# Side-chain choices for a minibinder against YbeY

Target, the endoribonuclease YbeY from Bifidobacterium adolescentis: MSVEVTNETAWQIDGKIFSDLGVWVMSQMRVSTQSDLTIMFVDPDPIAQLHMRWMNLEGPTDVMSFPMDELRPGDGGTEMEGVLGDIVLCPWVAAQQALAAGHSTMEEMMLLTIHGILHLLGYDHVTPEQERQMFGLQRQLLLTFFALRQGAGARATLPAGTPDALAEWDREHAAGGKTAK

Starting minibinder, 70 residues: MSPREYRRIRRALHRIFVKLLFEVPQADAETIRRLLVARSQPYLREPEIARNFDAEFDRMYRRVRDRLRR

The two are predicted to dock like this:
């Protein structure tokens, strides 16, 4: 499986952590090793123009997902293979959201990456049950990813986020909360 | 060509297509199609890719229009 990371911004972004995150999430979701994903970081102006063009909404958004093969997580042990698509994130918007939520921009971008991958796999949060399932899974994946990096003997900096920051992210992206979704 | 190689080329086409959406956000579908053709010449040398290109482009473009976002 291949996760490519492209940075169209001046932000200093460690592409390796995002490619590792993408591979790990797809593996946990039982996506075939013959599956591909692209992650792209863009500035506010380009994503704002697409946000207006395709959604008729002003201003930049935090993430857009461009599905290709409409894959699903493995059901009953069958792996799906193909091209998931592209996830496009805006670090500037992520930084504003992270500031408001009280955690780092890195943590926000990682949450948004997981969120985008789950959308490519057909998860949604229109109903309260869907929301509980999707947001619970996002939190579990992020926290487990950090725990495994610490357990690998690396003394990686722990996420700066608090339980309150993760709860705030859930509220901002819940059905009936914010409109960005 | 093999199914695996076909998928790799489709991924490359999709990546170029998405980049074009951001580079020329005001462009219509015909303009994006022409730019995609211009940037995808090595892939379009494959007869199977060239034969299916218009159908693949139309599917990619419709998916963007059909998704409201996120």
């Amino acid at each position: 499986m291949s996760v490519e990371v492209t940075n169209e911004t001046a932000w200093q972004i460690d592409g390796k952590i995002f490619s590792d995150l993408g591979v790990w999430v797809m593996s946990q979701m039982r996506v075939s090793t013959q599956s591909d994903l692209t992650i792209m970081f863009v500035d506010p102006d380009p994503i704002a123009q697409l946000h207006m063009r395709w959604m008729n909404l002003e201003g930049p958004t935090d993430v857009m997902s461009f599905p290709m093969d409409e894959l699903r997580p493995g059901d009953g042990g069958t792996e799906m293979e193909g091209v998931l698509g592209d996830i496009v994130l805006c670090p500037w918007v992520a930084a504003q959201q992270a500031l408001a939520a009280g955690h780092s921009t890195m943590e926000e971008m990682m949450l948004l990456t997981i969120h985008g991958i789950l959308h490519l796999l057909g998860y949604d949060h229109v109903t309260p049950e869907q929301e509980r399932q999707m947001f619970g899974l996002q939190r579990q994946l992020l926290l487990t990813f950090f725990a495994l990096r610490q357990g690998a003997g690396a003394r990686a900096t722990l996420p700066a986020g608090t339980p309150d920051a993760l709860a705030e992210w859930d509220r901002e992206h819940a059905a009936g909360g914010k409109t960005a979704k | 060509m093999s199914p695996r190689e076909y998928r790799r080329i489709r991924r490359a086409l999709h990546r170029i297509f998405v980049k074009l959406l951001f580079e020329v956000p005001q462009a219509d579908a015909e303009t994006i199609r022409r730019l995609l053709v211009a940037r995808s010449q090595p892939y379009l040398r494959e007869p199977e890719i060239a034969r299916n290109f218009d159908a693949e482009f139309d599917r990619m473009y419709r998916r963007v229009r059909d998704r409201l976002r996120r």

The site combined a stretch of target strands with neighboring helices and loops. The binder's first helix lay across target F66 and D86, with its arginines facing acidic residues such as E4, D36 and E81 and its far end reaching a hydrophobic patch around target L50. The binder's third helix and tail ran past target M68, W54 and M55 toward H119.

All structures and outcomes here were computed, and none was measured in an experiment. Each mutant was built on, and compared with, the best design up to that point, called the template. Replacements always refer to the binder.

## The first helix and the tail

H14Y/P25I left predicted affinity about the same. Binder H14 had sat against target F66, M68, G85 and D86, hydrogen bonding to D86. Tyrosine kept those neighbors but traded that bond for bonds to the backbone of target F66 and P67. Isoleucine at 25 added packing against target L50 and R53. Elsewhere, binder R7 gained contacts while binder Y61 lost its hydrogen bond to target R53. Gains and losses may have balanced, and the starting design remained the template.

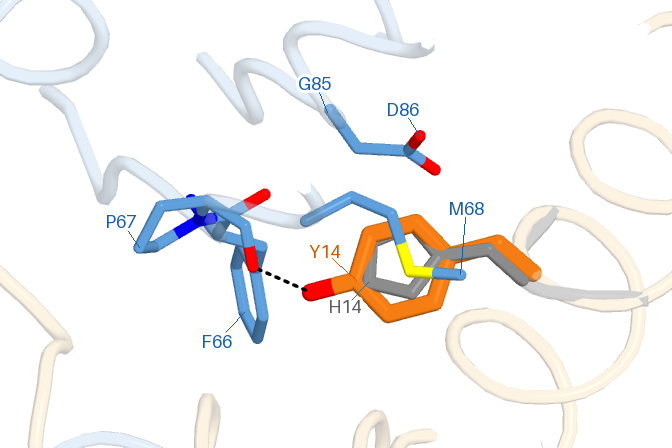
H14Y, with the old side chain in gray, the new one in orange, and target F66, P67, M68, G85 and D86 in blue. These views use one predicted model apiece and draw its polar contacts as dashes; the discussion ignores those that don't recur across predictions.

With R70V, predicted affinity rose sharply. The terminal arginine had rested on target M55 and A180, with its backbone hydrogen bonded to target H119. Valine gave up A180 and kept M55, and its backbone now bonded to target H115 and H125 as well as H119. A compact side chain probably let the chain end settle into this histidine cluster, where the main chain supplied the polar contacts. This mutant became the template.

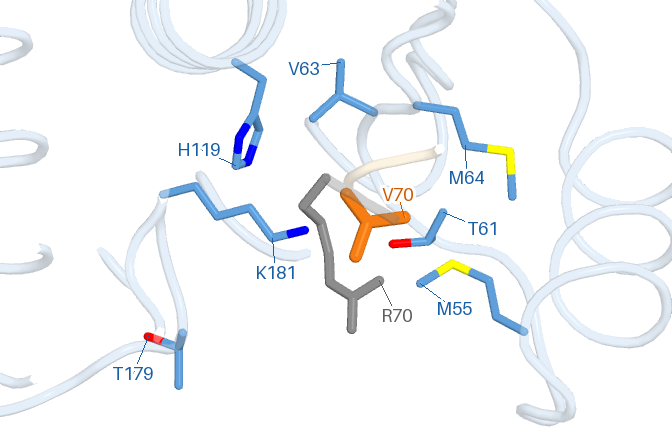
R70V, shown with target residues including M55, V63, M64 and H119.

## The hydrophobic patch and the third helix

F22L made no appreciable difference to the modelled interaction. Phenylalanine had spanned target M40, V42, P46, I47, L50, F66 and V88, whereas leucine reached only P46, L50 and V88. Meanwhile, binder K19 came against target M40 and binder L21 against target L50, which may have compensated for the smaller side chain. The template kept F22.

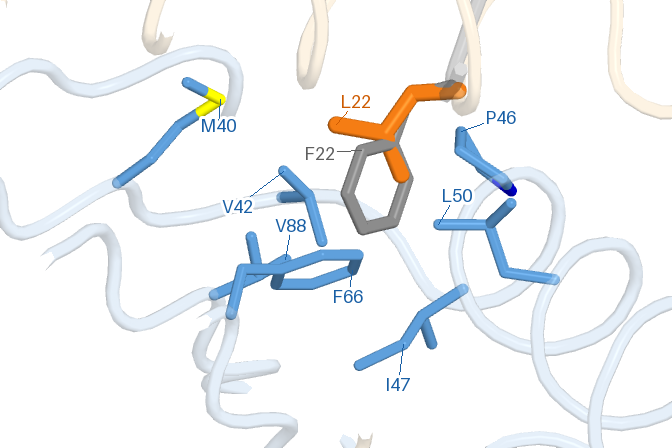
F22L among target M40, V42, P46, I47, L50, F66 and V88.

Predicted affinity held steady with K19R/R63K. Both replacements preserved a positive charge, and position 19 kept its salt bridge to target E8. Lysine at 63 retained the packing and backbone hydrogen bond with target M68 and added a salt bridge to target E70. Surface ion pairs compete with water, which could explain why the extra one brought no clear benefit. Neither replacement was kept.

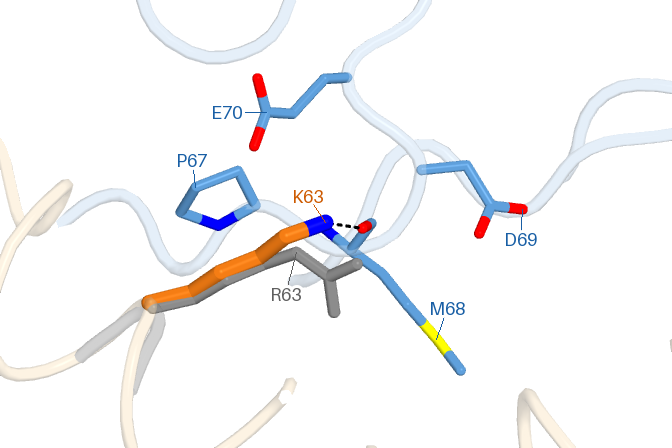
R63K beside target P67, M68, D69 and E70.

R59L left the modelled interaction essentially unchanged. Neither arginine nor leucine made a lasting contact with the target from this position, so there was little to gain or lose directly. The backbone bond from binder V70 to target H125 disappeared without an evident cost. The template stayed as it was.

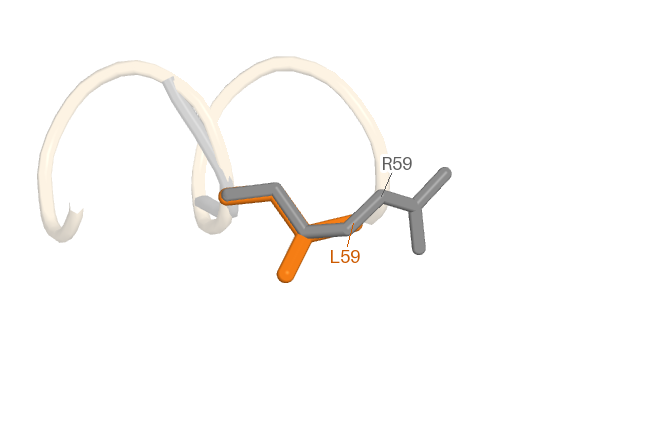
R59L, with no target residue near enough to be drawn.

The modelled interaction got stronger with Y61W/R63N. Tryptophan at 61 still lay against target W54, although the tyrosine's hydrogen bond to target R53 was gone. Asparagine at 63 shifted its packing from target M68 to P67 and hydrogen bonded to the backbone of both. A short amide suits a nearby stretch of exposed backbone, and a larger ring may have suited W54, but the replacements came together and neither can be credited alone. Both entered the template.

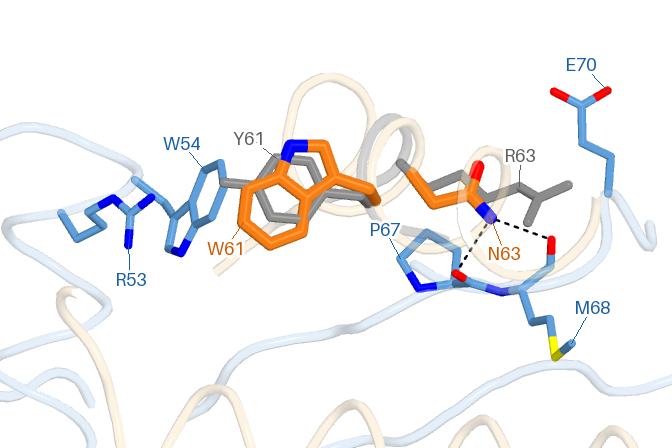
Y61W and R63N with target R53, W54, P67, M68 and E70.

## Position 68 and the first helix's polar contacts

L68E caused a large fall in predicted affinity. In the template, leucine nestled against target W54, M64 and F66. Glutamate lost all of that packing and only grazed target M55, while binder R67 also came away from target P67. The likely cause was the cost of placing a carboxylate among aromatic and methionine side chains, with nothing to replace the water around it. Leucine was retained.

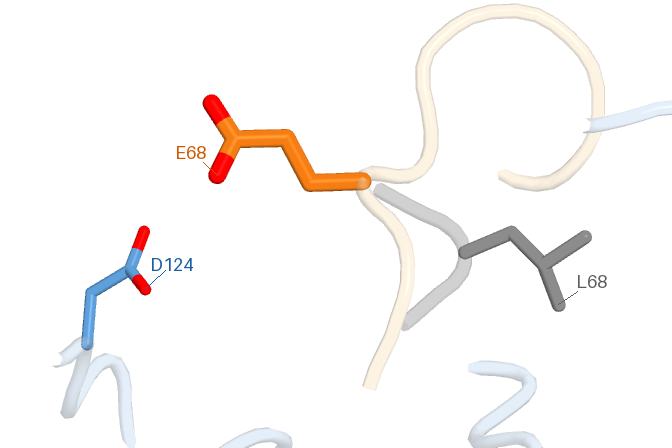
L68E, with the old binder overlaid on the new pose and target D124 drawn.

R11A increased predicted affinity. Arginine had looked well connected, with salt bridges to target E4 and D36 and hydrogen bonds to target S2 and the L37 backbone. Alanine kept only the packing against target D36 and V83. Nearby, binder R10 gained contact with target V83, and binder R15 formed a hydrogen bond to target T38. Perhaps the arginine's contacts did not repay the cost of confining a long, charged side chain, and a small, helix-favoring residue fitted more easily. The replacement was carried forward.

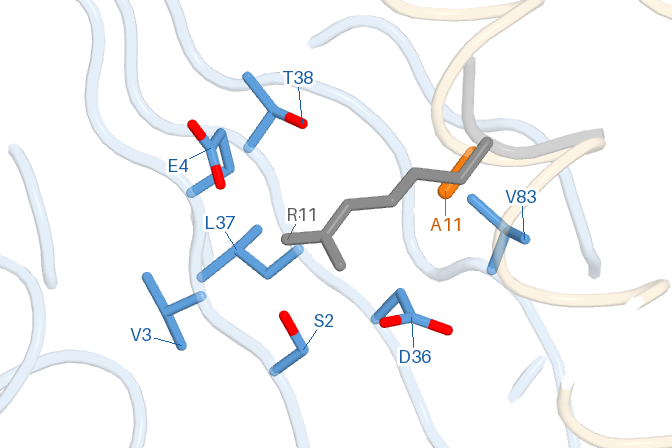
R11A facing target residues including S2, E4, D36, T38 and V83.

Predicted affinity decreased with H14E. Histidine had hydrogen bonded to target D86 and leaned on target F66. Glutamate lost both interactions, kept contact with target M68 and G85, and put a negative charge close to D86. Since tyrosine had been tolerated in a double mutant without the D86 bond, charge repulsion and lost ring packing seemed likelier causes than the missing bond alone. H14 stayed in the template.

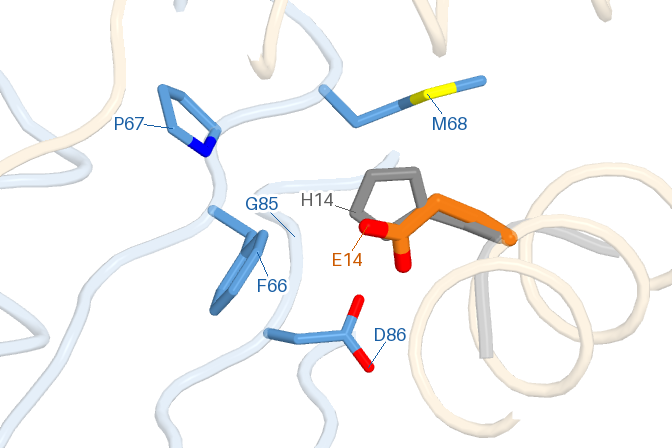
H14E next to target F66, P67, M68, G85 and D86.

R7Y was expected to neither enhance nor reduce affinity. Arginine had made salt bridges to target D36 and E81 and hydrogen bonds to target Q34, while tyrosine merely rested on target G82. However, binder R4 picked up D36 and the Q34 backbone. This arginine-rich end of the helix appeared able to cover for the loss, and the replacement was not adopted.

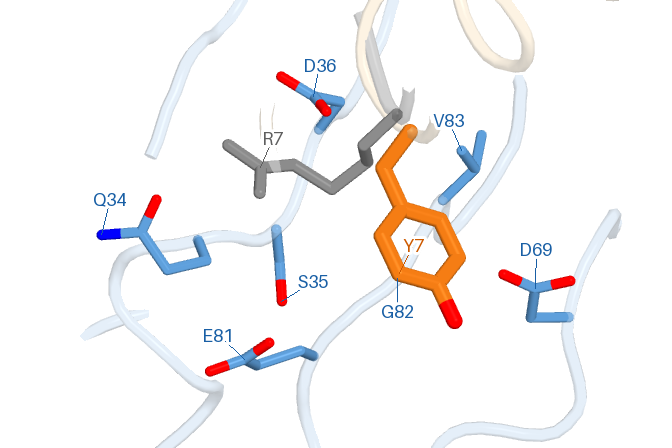
R7Y with target residues including Q34, D36, E81 and G82.

With L68F, the modelled interaction got weaker. Phenylalanine touched the same target residues as leucine, namely W54, M55, M64 and F66, so its contacts did not explain the result. Elsewhere, binder R65 gained target W54 and binder F22 lost target M40. A larger, flat ring may have fitted the space less well than a branched aliphatic chain. The template again kept leucine.

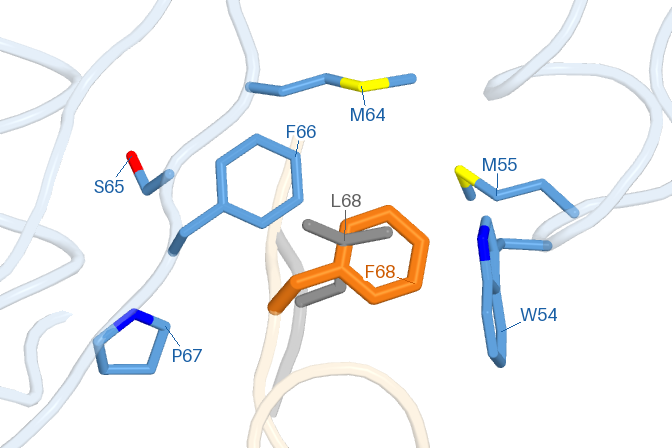
L68F against target W54, M55, M64, S65, F66 and P67.

## Along the faces and edges of the helices

E56I had no clear effect on predicted affinity. Both glutamate and isoleucine only brushed target M68, so the position was probably too peripheral for a hydrophobic side chain to bury much surface. New contacts from binder K19 to target M40 and from binder R59 to the target M68 backbone brought no evident gain. The template was unchanged.

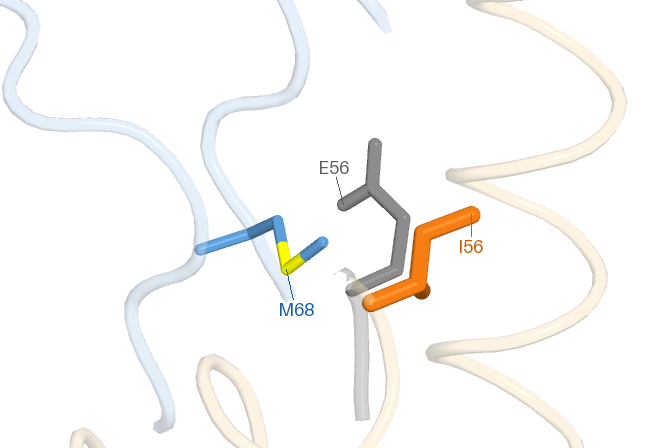
E56I near target M68.

For R15Q/Q26D, predicted affinity stayed level. Glutamine at 15 remained against target T38 but lost the arginine's hydrogen bond to it and its packing on target E4. Aspartate at 26, like the glutamine before it, made only glancing contact with target R53, so the opposite charges yielded no salt bridge. Neither replacement was taken forward.

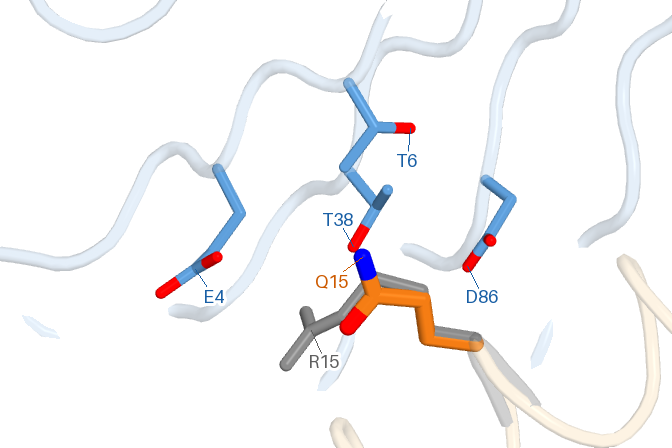
R15Q with target E4, T6, T38 and D86.

V18I/V64F was expected to reduce affinity. Isoleucine at 18 kept the valine's contacts with target F66 and D86, and phenylalanine at 64 reached target F66 in addition to W54. Their neighbors lost ground: binder L21 left target F66, binder F22 left target M40, and binder L68 left target W54. Added bulk around F66 may have disturbed packing that already fitted, although the effect could not be assigned to either replacement. Both valines were retained.

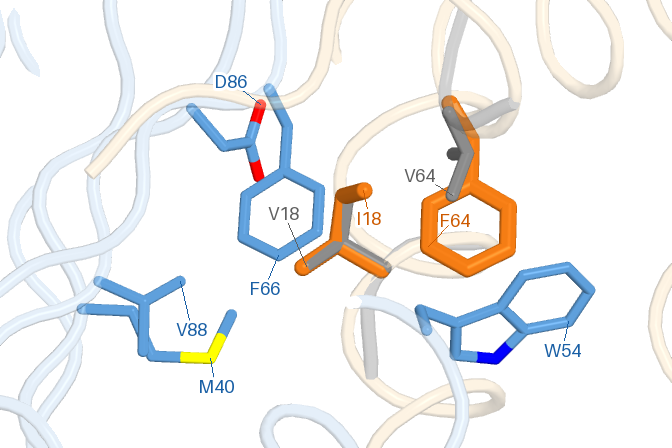
V18I and V64F with target M40, W54, F66, D86 and V88.

R59L, now made on the updated template, again left predicted affinity about where it was. This time arginine had a salt bridge to target D69, and leucine removed it without forming a stable contact of its own. The similar outcome in both backgrounds suggested that this ion pair contributed little. Arginine remained.

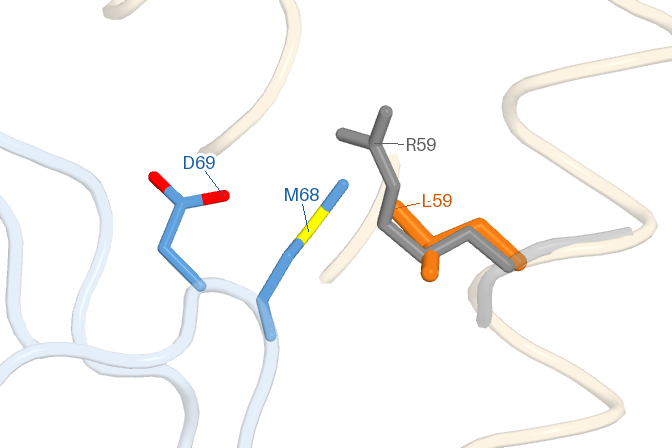
R59L near target M68 and D69.

The modelled interaction was about as strong with R15K as without it. Lysine preserved the packing on target E4 and T38 and exchanged the T38 hydrogen bond for a salt bridge with E4. One polar contact apparently served as well as the other, and the template kept R15.

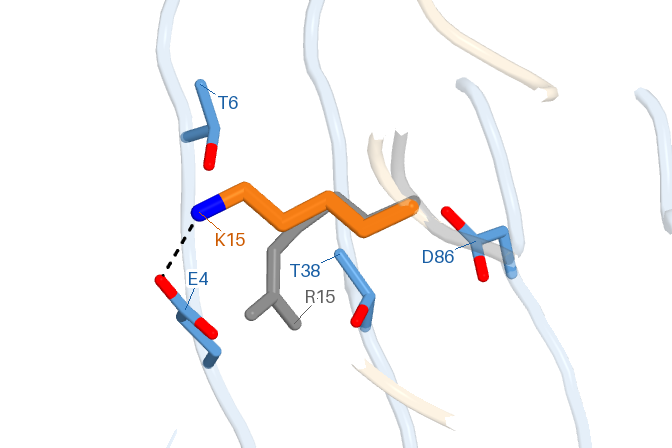
R15K alongside target E4, T6, T38 and D86.

P3Y did not shift predicted affinity appreciably. Proline had no persistent target contact, and tyrosine only skimmed target E81 and G82. The start of the helix seemed too far out for even a large ring to pack usefully, and the replacement was left out.

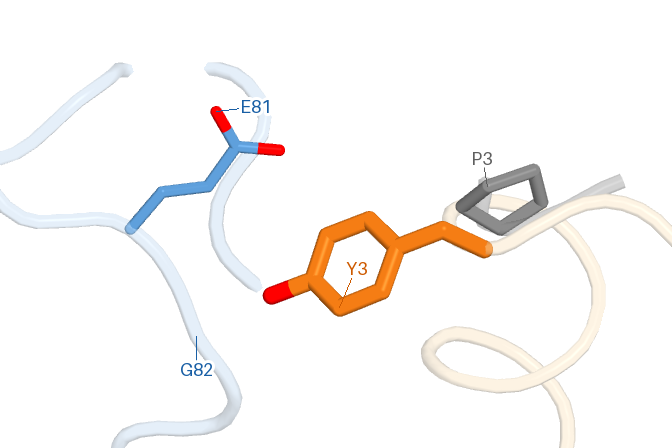
P3Y near target E81 and G82.

R15N gave much the same predicted affinity as the template. Asparagine stayed against target T38, lost contact with target E4, and hydrogen bonded to target D86 instead of T38. Binder K19 also traded its salt bridge to target E8 for packing on target M40. Together with the glutamine and lysine mutants, this suggested that position 15 needed neither a positive charge nor a long side chain. The template was retained.

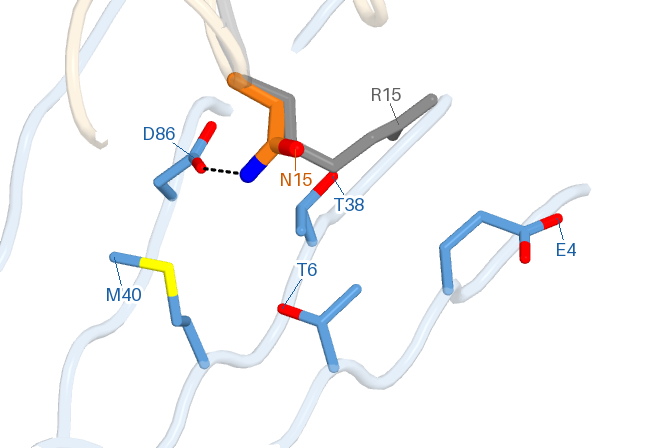
R15N with target E4, T6, T38, M40 and D86.

## The whole interface

The best design carried R11A/Y61W/R63N/R70V, and its predicted affinity was far higher than that of the starting design. Its interface was modelled with confidence.

Its sequence: MSPREYRRIRAALHRIFVKLLFEVPQADAETIRRLLVARSQPYLREPEIARNFDAEFDRMWRNVRDRLRV

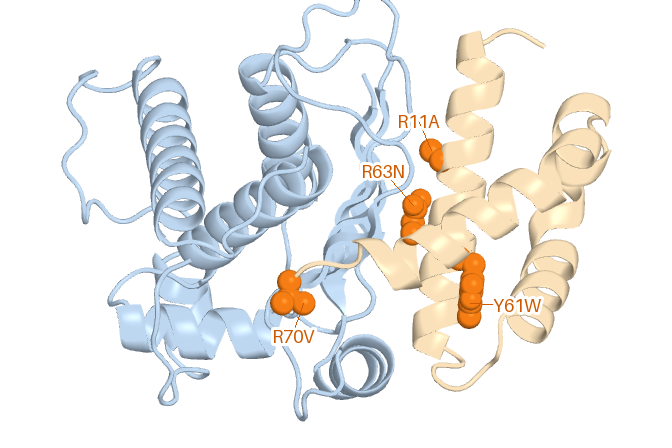
The final complex, with the target in pale blue, the binder in pale orange, and the side chains that differ from the start as orange spheres.

The predictions favored a binder that covered target W54, M55, M64 and F66 with closely fitting hydrophobic side chains. Leucine was preferred at binder position 68, with valines at 18 and 64, while either phenylalanine or leucine at 22 served the patch around target L50. The largest gain came from valine at 70, whose backbone met the target's histidine cluster. On the first helix, the predictions favored a small residue at 11 and a ring such as histidine at 14. On the third, they favored tryptophan at 61 and asparagine at 63 as a pair, facing target W54 and the backbone of P67 and M68.

The replacements to avoid, by these predictions, were a negative charge at binder position 68 or at 14 beside target D86, phenylalanine at 68, and extra bulk at 18 and 64 together. Binder positions 3, 7, 15, 19, 25, 26, 56 and 59 tolerated what was tried without any clear gain. Across the series, side-chain fit was a better guide to predicted affinity than additional salt bridges.